Designing a minibinder for calcineurin B

A site lined largely with leucine, methionine, isoleucine and aromatic side chains poses a problem of fit: a binder must cover an uneven, oily surface without leaving polar groups buried and unpaired. Here that surface belongs to a putative calcineurin B subunit from Metakinetoplastina, and the binder is a helical protein of 94 residues. All structures and effects on binding are computed from a model's assessment of the interface, not measured.

Target sequence: MEVAAVASAPSAEEVSELRKHTRLSEAQITRLHERFTALDRCGKGLISPSDFQSIASVASNPLLSRVLTVVSSSGDGNISFVDFAKAFAVFLPQTDRQEKLRFTYMMYDIDGDGKISNSDLMEALKMMVGPNLTDVQLQQIVDKTFIEVDFNRDGFITFSDFEKLSLPISLDNAHVLQF

Starting binder: PSLFLLIHPLLTVFLFYGLSPKAFNKNTKKIVQAMFSGLSKKEKYRKVAKIFKQVLKDLKSPDNRKRVKRMFDNFAKNQDPEFKREYEKVMKEN

Backbone model:
């Protein structure tokens, strides 16, 4: 049984898909594949959530772990090379503003149900600032945030609500269009 | 603005504009410390504004620095008048 030494290069199908759907160069794709292969210790073409937990830099930074969870196309936290490379591509400055907003929304949607609940926002804040605050303080912040941004009072922040609260942050001049 | 609304722009900068995880963690910790301090509202806002200024300095790309500066300016414009005033004072300093 041959152990594949071919894990050092991405497949033509993988390169083609990434070139169609991202702005990654072939050199970037190759470098990302090398990084992915080093993380895929079993050689199955997938990095599991437990594989990520064994990596000290990811285990010590819950936001990086969260990013990887968000980009898993299977939704179970297993990351293909294409998932891994697409996640990197989201961080390019040329990425569309709407795509950036949707990715950020998904960062807060902890349970992945398409809407941000009180508990989702609580958990997201815990990831970002949790060691510095008590649960009571975190809950007070969450409650204040919902008062400010849950415009329809249904107990969820929808993507539409999220776009409104993000308007001051989304600064590219989409309104300065020429024909 | 609530603490979430102050951290949200920093998350955006971390995800999309090249703020390192170390710089993100450092600056969010400082915002928490400022907002839960015993200082006056004015002084809390001044400290937060200085943190936003430090985030700009932590960015490596001049293009991203310009984009984030516009984002922070617009964010501050849409907050209460005292935050806007303290932010503008800090951004004009040295």
């Amino acid at each position: 049984m041959e152990v594949a030494a071919v894990a050092s290069a991405p497949s033509a199908e993988e390169v083609s898909e990434l070139r169609k759907h991202t702005r990654l160069s072939e050199a970037q794709i190759t470098r990302l594949h090398e990084r992915f292969t080093a993380l895929d210790r079993c050689g199955k073409g997938l990095i599991s959530p437990s594989d990520f937990q064994s990596i000290a830099s990811v285990a010590s930074n819950p936001l990086l772990s969260r990013v990887l969870t968000v980009v898993s196309s299977s939704g179970d936290g297993n990351i293909s090379f294409v998932d891994f490379a697409k996640a990197f591509a989201v961080f390019l400055p040329q990425t569309d503003r709407q795509e950036k907003l949707r990715f950020t929304y998904m960062m807060y949607d902890i349970d992945g149900d398409g809407k941000i609940s009180n508990s989702d926002l609580m958990e997201a804040l815990k990831m970002m600032v949790g060691p510095n605050l008590t649960d009571v303080q975190l809950q007070q912040i969450v409650d204040k945030t919902f008062i400010e941004v849950d415009f329809n009072r249904d107990g969820f922040i929808t993507f539409s609500d999220f776009e409104k609260l993000s308007l001051p942050i989304s600064l590219d001049n989409a309104h300065v269009l020429q024909f | 603005p609530s603490l979430f609304l102050l951290i949200h722009p920093l998350l955006t900068v971390f995800l999309f504009y090249g703020l390192s995880p170390k710089a993100f963690n450092k600056n969010t910790k400082k915002i928490v410390q400022a907002m839960f301090s015993g200082l006056s509202k004015k002084e809390k806002y001044r400290k937060v504004a200085k943190i936003f200024k430090q985030v700009l300095k932590d960015l490596k790309s001049p293009d991203n620095r310009k984009r984030v500066k516009r984002m922070f300016d617009n964010f501050a414009k849409n907050q209460d008048p005292e935050f806007k005033r303290e932010y503008e004072k800090v951004m004009k300093e040295n």

Substitutions are always in the binder. Each mutant is built on and compared with the baseline, the best design so far.

1. Asn25, in binder helix 2, grazes target Asn61. What does Asn25Phe do? Prediction: Expected affinity is about the same, and the baseline stays. The ring lies against target Asn61, Leu63 and Met128, and binder Leu11 also reaches Leu63. The contacts do not explain why this added packing brings no gain.

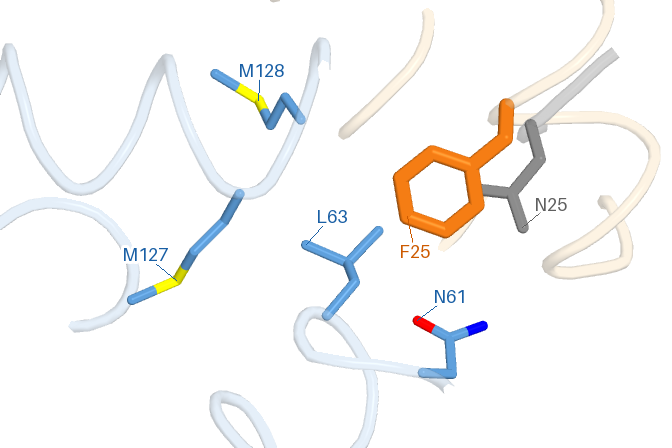
Asn25Phe near target Asn61, Leu63 and Met128, with the old side chain gray, the new one orange and target residues blue. These views use one predicted model apiece and draw its polar contacts as dashes; the description keeps to bonds found in a majority of the models.

2. In binder helix 1, Ile7 rests on target Met128, and Phe16 on target Val90 and Lys100. Asn64, in helix 4, brushes target Pro93. How does Ile7Gln + Phe16Val + Asn64Phe fare? Prediction: It is expected to hurt greatly and is dropped. The binder can no longer be placed reliably on the target. Losing nonpolar surface along helix 1 is a plausible cause, but no single substitution can be blamed.

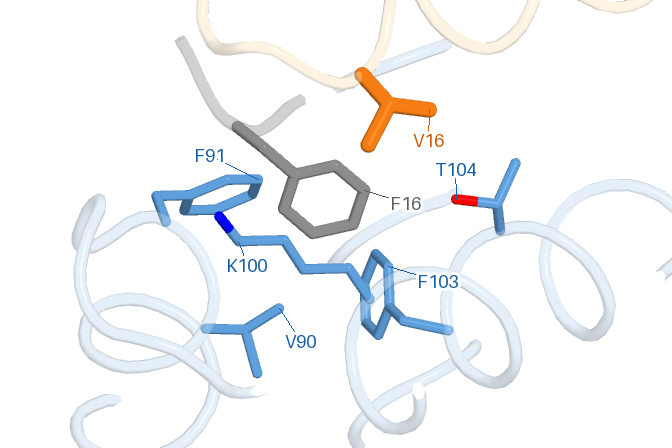
Phe16Val, laid onto the earlier design's pose, near target Val90, Phe91 and Lys100.

3. Pro9, within binder helix 1, touches target Ile169. What follows from Pro9Ile? Prediction: Predicted affinity is higher, and this mutant becomes the baseline. Ile9 keeps the same partner, while binder Leu5, Ile7 and Lys29 gain contacts with target Leu165, Leu125 and Asn132, respectively. Hydrogen bonds from binder Ser2 to target Glu148 and from binder His8 to target Tyr108 disappear. Proline cannot donate a backbone hydrogen bond, so replacing it may let the helix form and seat more regularly.

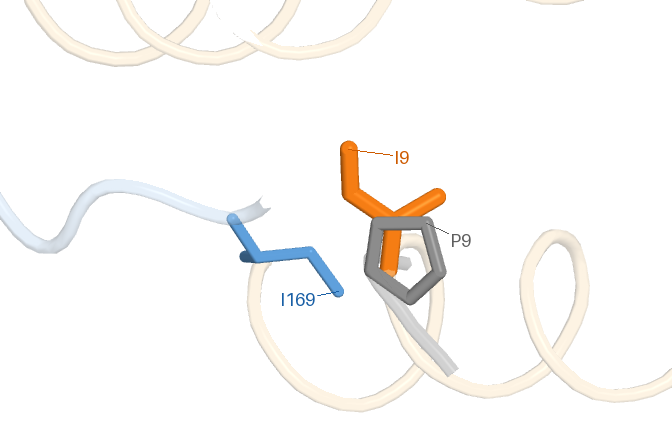
Pro9Ile beside target Ile169.

4. Binder Leu5 meets target Leu165, and binder Phe16 now meets target Val90, Phe91 and Lys100. Thr28, in helix 2, skims target Met128 and Val129. What is the effect of Leu5Ser + Phe16Asp + Thr28Ala? Prediction: Predicted affinity is much lower, so the baseline stands. The binder shifts, and Asp16 hydrogen-bonds to target Ser170, away from the old ring's partners. Ser5 only grazes target Leu167, as Ala28 does target Val129. Polar groups probably suit the oily surroundings of positions 5 and 16 poorly, though their effects are not separated here.

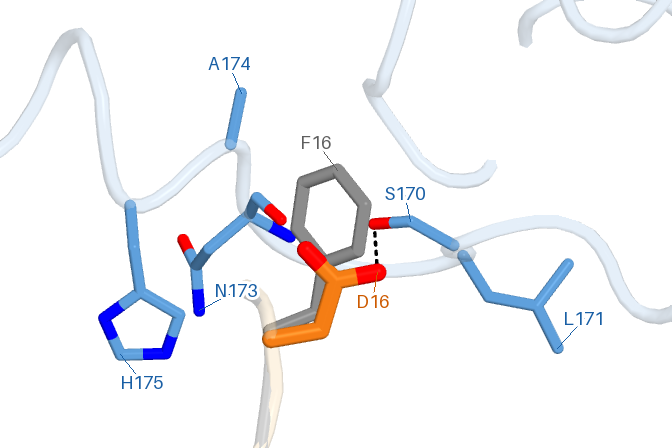
Phe16Asp near target Ser170, Leu171 and His175, with the old binder laid onto the new pose.

5. Ser2, in a binder loop, lightly touches target Glu148. Leu15, in helix 1, nestles among target Phe91, Phe103, Thr104 and Met107, while Phe24, in helix 2, covers target Leu63 and Met128. How does Ser2Ala + Leu15Gln + Phe24Tyr compare? Prediction: The combination is expected to hurt and is not kept. In a shifted pose, Gln15 makes only glancing contact with target Asn61, Val67 and Met107. Tyr24 meets target Pro62 and hydrogen-bonds to the backbone of target Met128, while Ala2 stays near Glu148. An amide may be a poor match for leucine's largely nonpolar pocket, but the other substitutions could contribute.

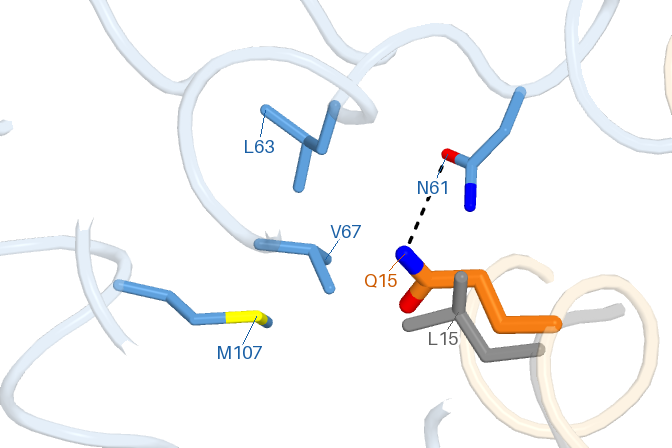
Leu15Gln near target Asn61, Val67 and Met107, with the old binder laid onto the new pose.

6. The ring of binder Phe16 sits against target Val90, Phe91 and Lys100. What does Phe16Asp do alone? Prediction: Predicted affinity is lower, and phenylalanine stays. The binder moves, leaving Asp16 against target His175, and binder His8 trades target Phe162, Ser166 and Ile169 for Tyr108. Despite the nearby lysine, this patch seems to prefer a ring to a carboxylate, which is costly to strip of water.

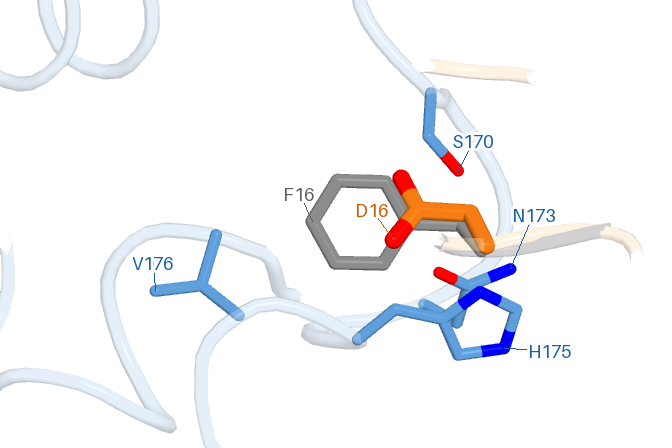
Phe16Asp near target Ser170, Asn173 and His175, with the old binder laid onto the new pose.

7. Phe36, in binder helix 2, lies against target Leu133, Gln137 and Ile141. Does Phe36Tyr alter binding? Prediction: Little change is expected, and the baseline is retained. Tyrosine keeps the same partners, suggesting that the ring does the packing and the hydroxyl is simply tolerated.

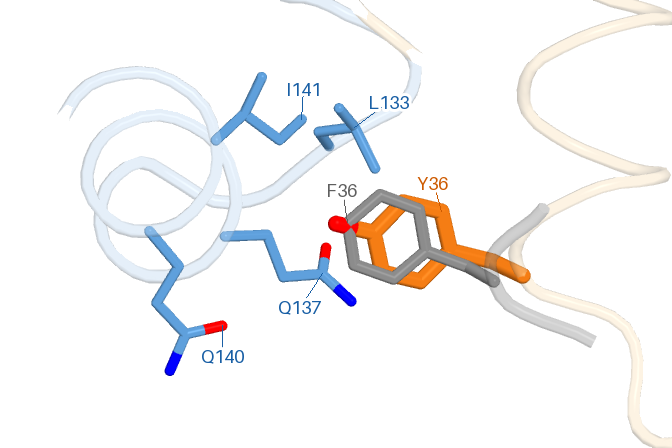
Phe36Tyr beside target Leu133, Gln137 and Ile141.

8. Phe16Ala removes the binder ring that meets target Val90, Phe91 and Lys100, without adding charge. What happens? Prediction: The substitution is expected to hurt and is set aside. Ala16 retains target Phe91 and forms a backbone-to-backbone hydrogen bond with target His175. Nearby, binder Phe14 loses target Leu64, and binder Leu15 loses target Thr104. Since alanine and aspartate both fall short, the missing aromatic bulk is a likely common cause.

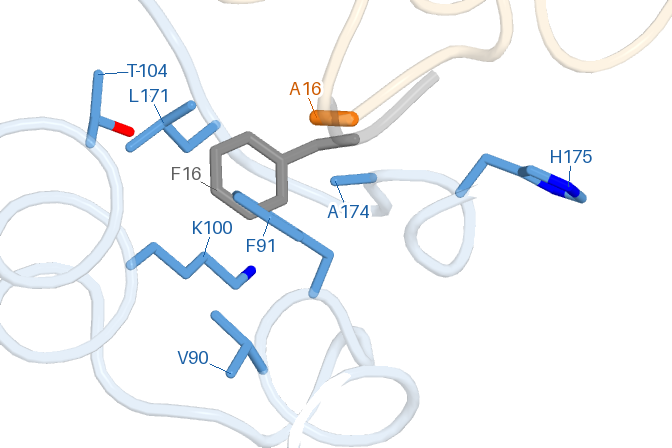
Phe16Ala among target Val90, Phe91, Lys100 and His175.

9. Pro21, in binder helix 2, brushes target Asn61 and Leu64. How does Pro21Gly fare? Prediction: Predicted affinity is essentially unchanged, so proline remains. Gly21 keeps only a light touch on Asn61. This position probably adds little packing in the current baseline.

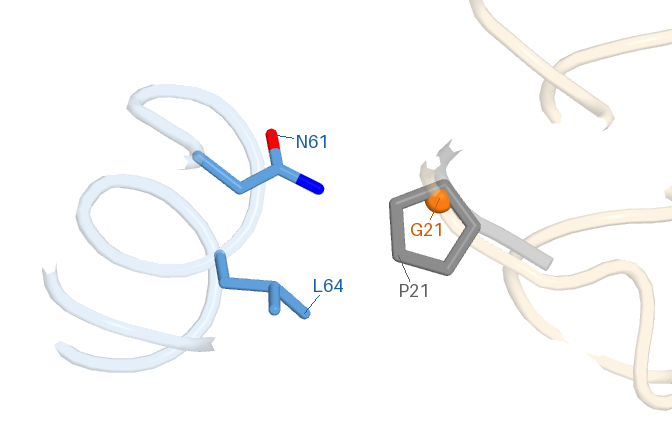
Pro21Gly near target Asn61 and Leu64.

10. Leu5, early in binder helix 1, leans on target Leu165. What comes of Leu5Gln? Prediction: This mutant has lower predicted affinity and is dropped. Gln5 finds no lasting partner, and farther along the helix Phe14 and Leu15 lose target Leu64 and Met107, respectively. The leucine pairing may steady the whole helix in a way that a polar side chain cannot.

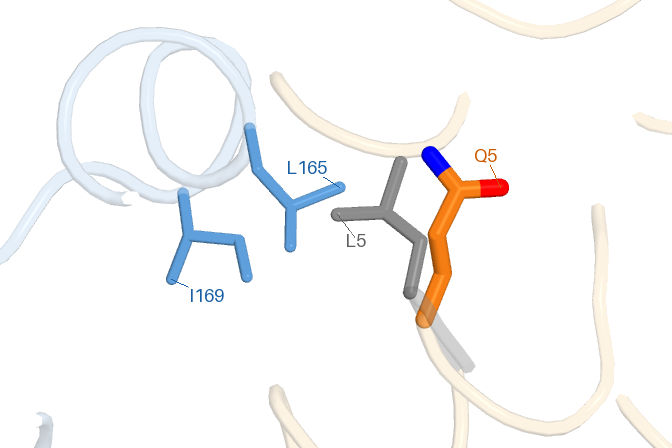
Leu5Gln near target Leu165 and Ile169.

11. In binder helix 1, Leu3 touches target Ile141, and Phe4 fits among target Tyr108, Leu121, Thr145 and Leu165. Lys29, in helix 2, meets target Asn132. What does Leu3Phe + Phe4Tyr + Lys29Gly do? Prediction: Together they are expected to hurt, and the baseline holds. Phe3 adds target Val129 and Leu133, Tyr4 keeps the same neighbors, and Gly29 scarcely reaches Asn132. Binder Phe14 and Leu15 each lose some packing. Crowding, a buried hydroxyl or a helix loosened by glycine could each be responsible.

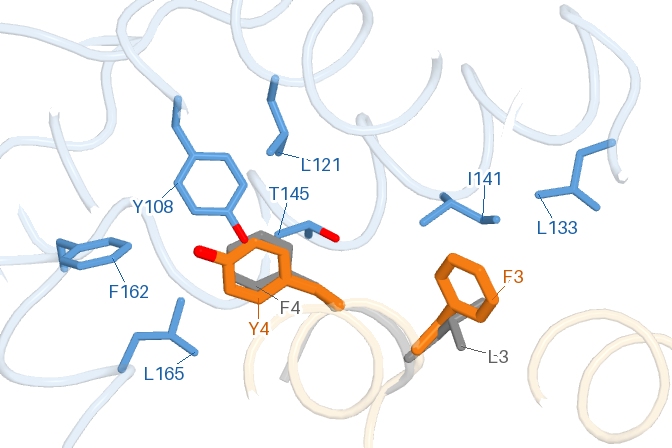
Phe4Tyr and Leu3Phe among target Tyr108, Leu121, Leu133, Ile141 and Thr145.

12. Binder Leu5 and Ile7 rest on target Leu165 and Leu125, respectively, and Arg70, in helix 4, forms a salt bridge with target Asp172. How does Leu5Thr + Ile7Phe + Arg70Gln compare? Prediction: Predicted affinity is lower, and none is carried forward. Phe7 reaches target Leu125 and Val129, but Thr5 only skims Leu165, and Gln70 has no stable partner. Reduced packing at position 5 would agree with Leu5Gln, although the lost salt bridge or the larger ring may also matter.

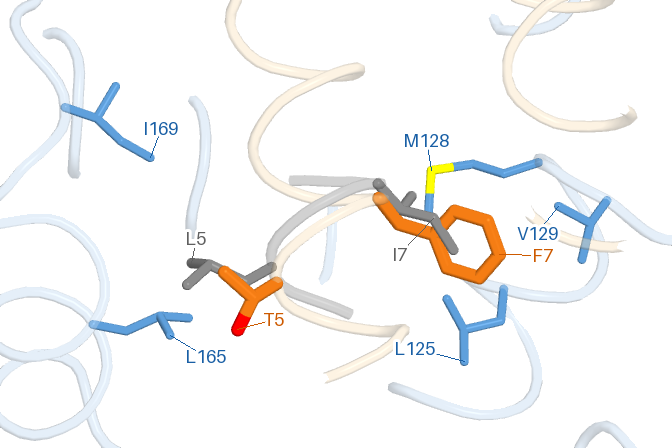
Ile7Phe and Leu5Thr near target Leu125, Val129 and Leu165.

13. His8, in binder helix 1, hydrogen-bonds to target Ser166 and touches target Phe162 and Ile169. Binder Ile7 meets target Leu125, and binder Phe16 meets target Val90, Phe91 and Lys100. What follows from Ile7Thr + His8Phe + Phe16Leu? Prediction: Predicted affinity is far lower, and the baseline stays. No dependable pose emerges, so the new contacts are unknown. Phenylalanine cannot supply histidine's hydrogen bond, and the other substitutions reduce nonpolar bulk, so any of them might contribute.

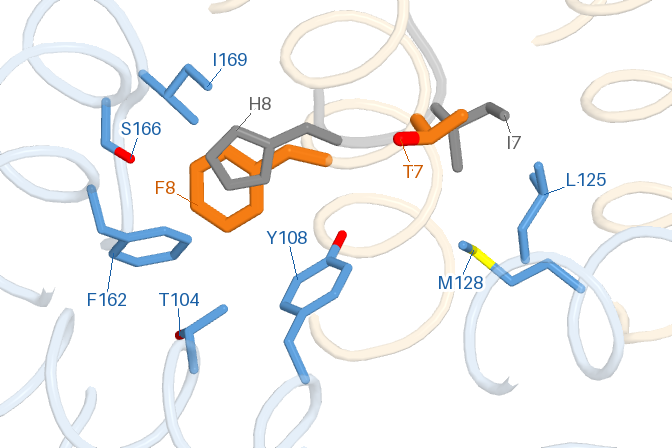
His8Phe and Ile7Thr with target Tyr108, Leu125, Phe162 and Ser166.

14. Binder Ser2, in the loop before helix 1, grazes target Glu148. What is the effect of Ser2Thr? Prediction: It is expected neither to help nor to hurt, and serine stays. Thr2 makes the same faint contact, so the added methyl group probably finds little to cover.

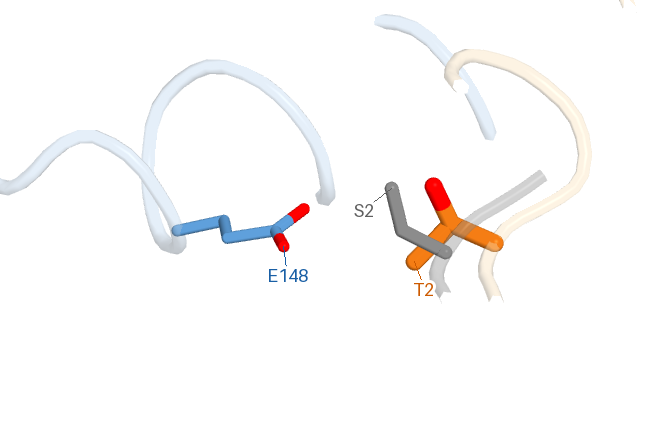
Ser2Thr beside target Glu148.

15. Thr12, in binder helix 1, touches target Ile169 and Leu171. Binder Asn25 brushes target Asn61 and Met128, and Asn78, in helix 4, rests on target Pro168. How does Thr12Phe + Asn25Phe + Asn78Ile fare? Prediction: The set is expected to help and joins Pro9Ile in the baseline. Phe12 keeps threonine's partners and extends to target Leu101 and Thr104. Phe25 covers target Leu63 and Met128, and Ile78 stays on Pro168. Binder His8 regains its hydrogen bond to target Tyr108, while binder Asn74 loses its bond to the Pro168 backbone. Fuller nonpolar packing is the likely reason. Asn25Phe alone makes little difference on the starting design, which points toward positions 12 and 78, or a joint effect.

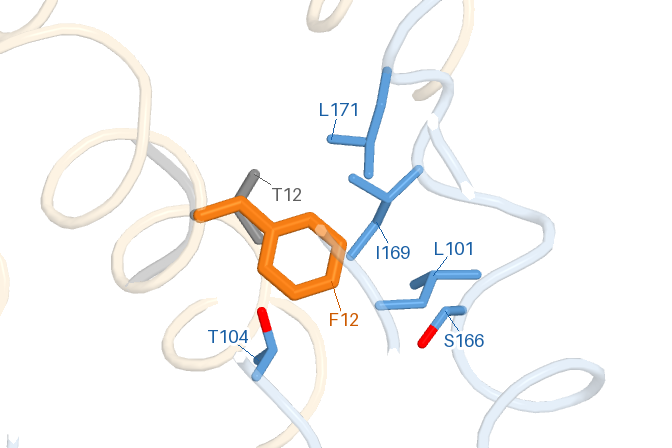
Thr12Phe among target Leu101, Thr104, Ile169 and Leu171.

16. Binder Thr28 now lies against target Val129. In binder helix 4, Asp63 has no consistent target contact, and Gln79 skims target Pro168. What does Thr28Ala + Asp63Glu + Gln79Glu do? Prediction: With higher predicted affinity, this mutant becomes the baseline. Ala28 only brushes target Met128 and Val129, Glu63 still has no partner, and Glu79 settles against Pro168. Binder Ile7 loses target Leu125. These contacts do not clearly explain the gain. Alanine and glutamate favor helices more than threonine and aspartate do, which might help, though Thr28Ala also appears in the much poorer mutant 4.

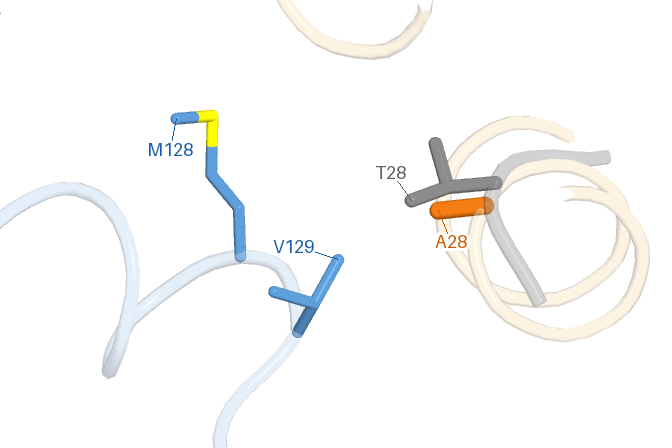
Thr28Ala near target Met128 and Val129.

The best design overall is mutant 16, carrying Pro9Ile + Thr12Phe + Asn25Phe + Thr28Ala + Asp63Glu + Asn78Ile + Gln79Glu. Its interface is modelled with confidence, and its predicted affinity is far higher than that of the starting binder.

Final binder: PSLFLLIHILLFVFLFYGLSPKAFFKNAKKIVQAMFSGLSKKEKYRKVAKIFKQVLKDLKSPENRKRVKRMFDNFAKIEDPEFKREYEKVMKEN

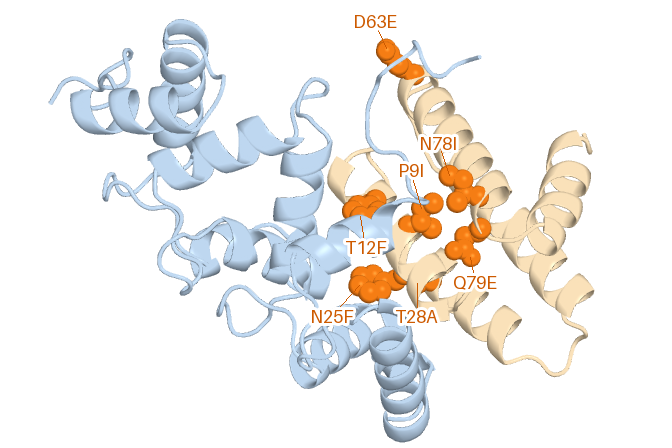
The whole final complex, with the target pale blue, the binder pale orange and side chains that differ from the start shown as orange spheres.

For this target, the predictions favor a largely nonpolar helix 1 as the core of the interface. Single substitutions give the clearest guidance: phenylalanine at binder position 16 against target Phe91 and Lys100, leucine over glutamine at 5, and isoleucine over proline at 9. The best model also surrounds binder Phe4, Leu11, Phe12 and Leu15 with mostly nonpolar neighbors, while binder His8 hydrogen-bonds to target Tyr108 and Ser166. Support for these residues comes from contacts and combined substitutions, so it is less certain.

Around that core, the favored design lays binder Phe24 and Phe25 over target Leu63 and Met128, and binder helix 4 over target Pro168 and Ile169. Either phenylalanine or tyrosine suits position 36, and the small changes tried at 2 and 21 matter little. The predictions argue against shrinking or charging position 16, against polar replacements at 5 and, more tentatively, against polar residues at 7 and 15 or the loss of His8. They also caution that added contacts alone need not raise expected affinity.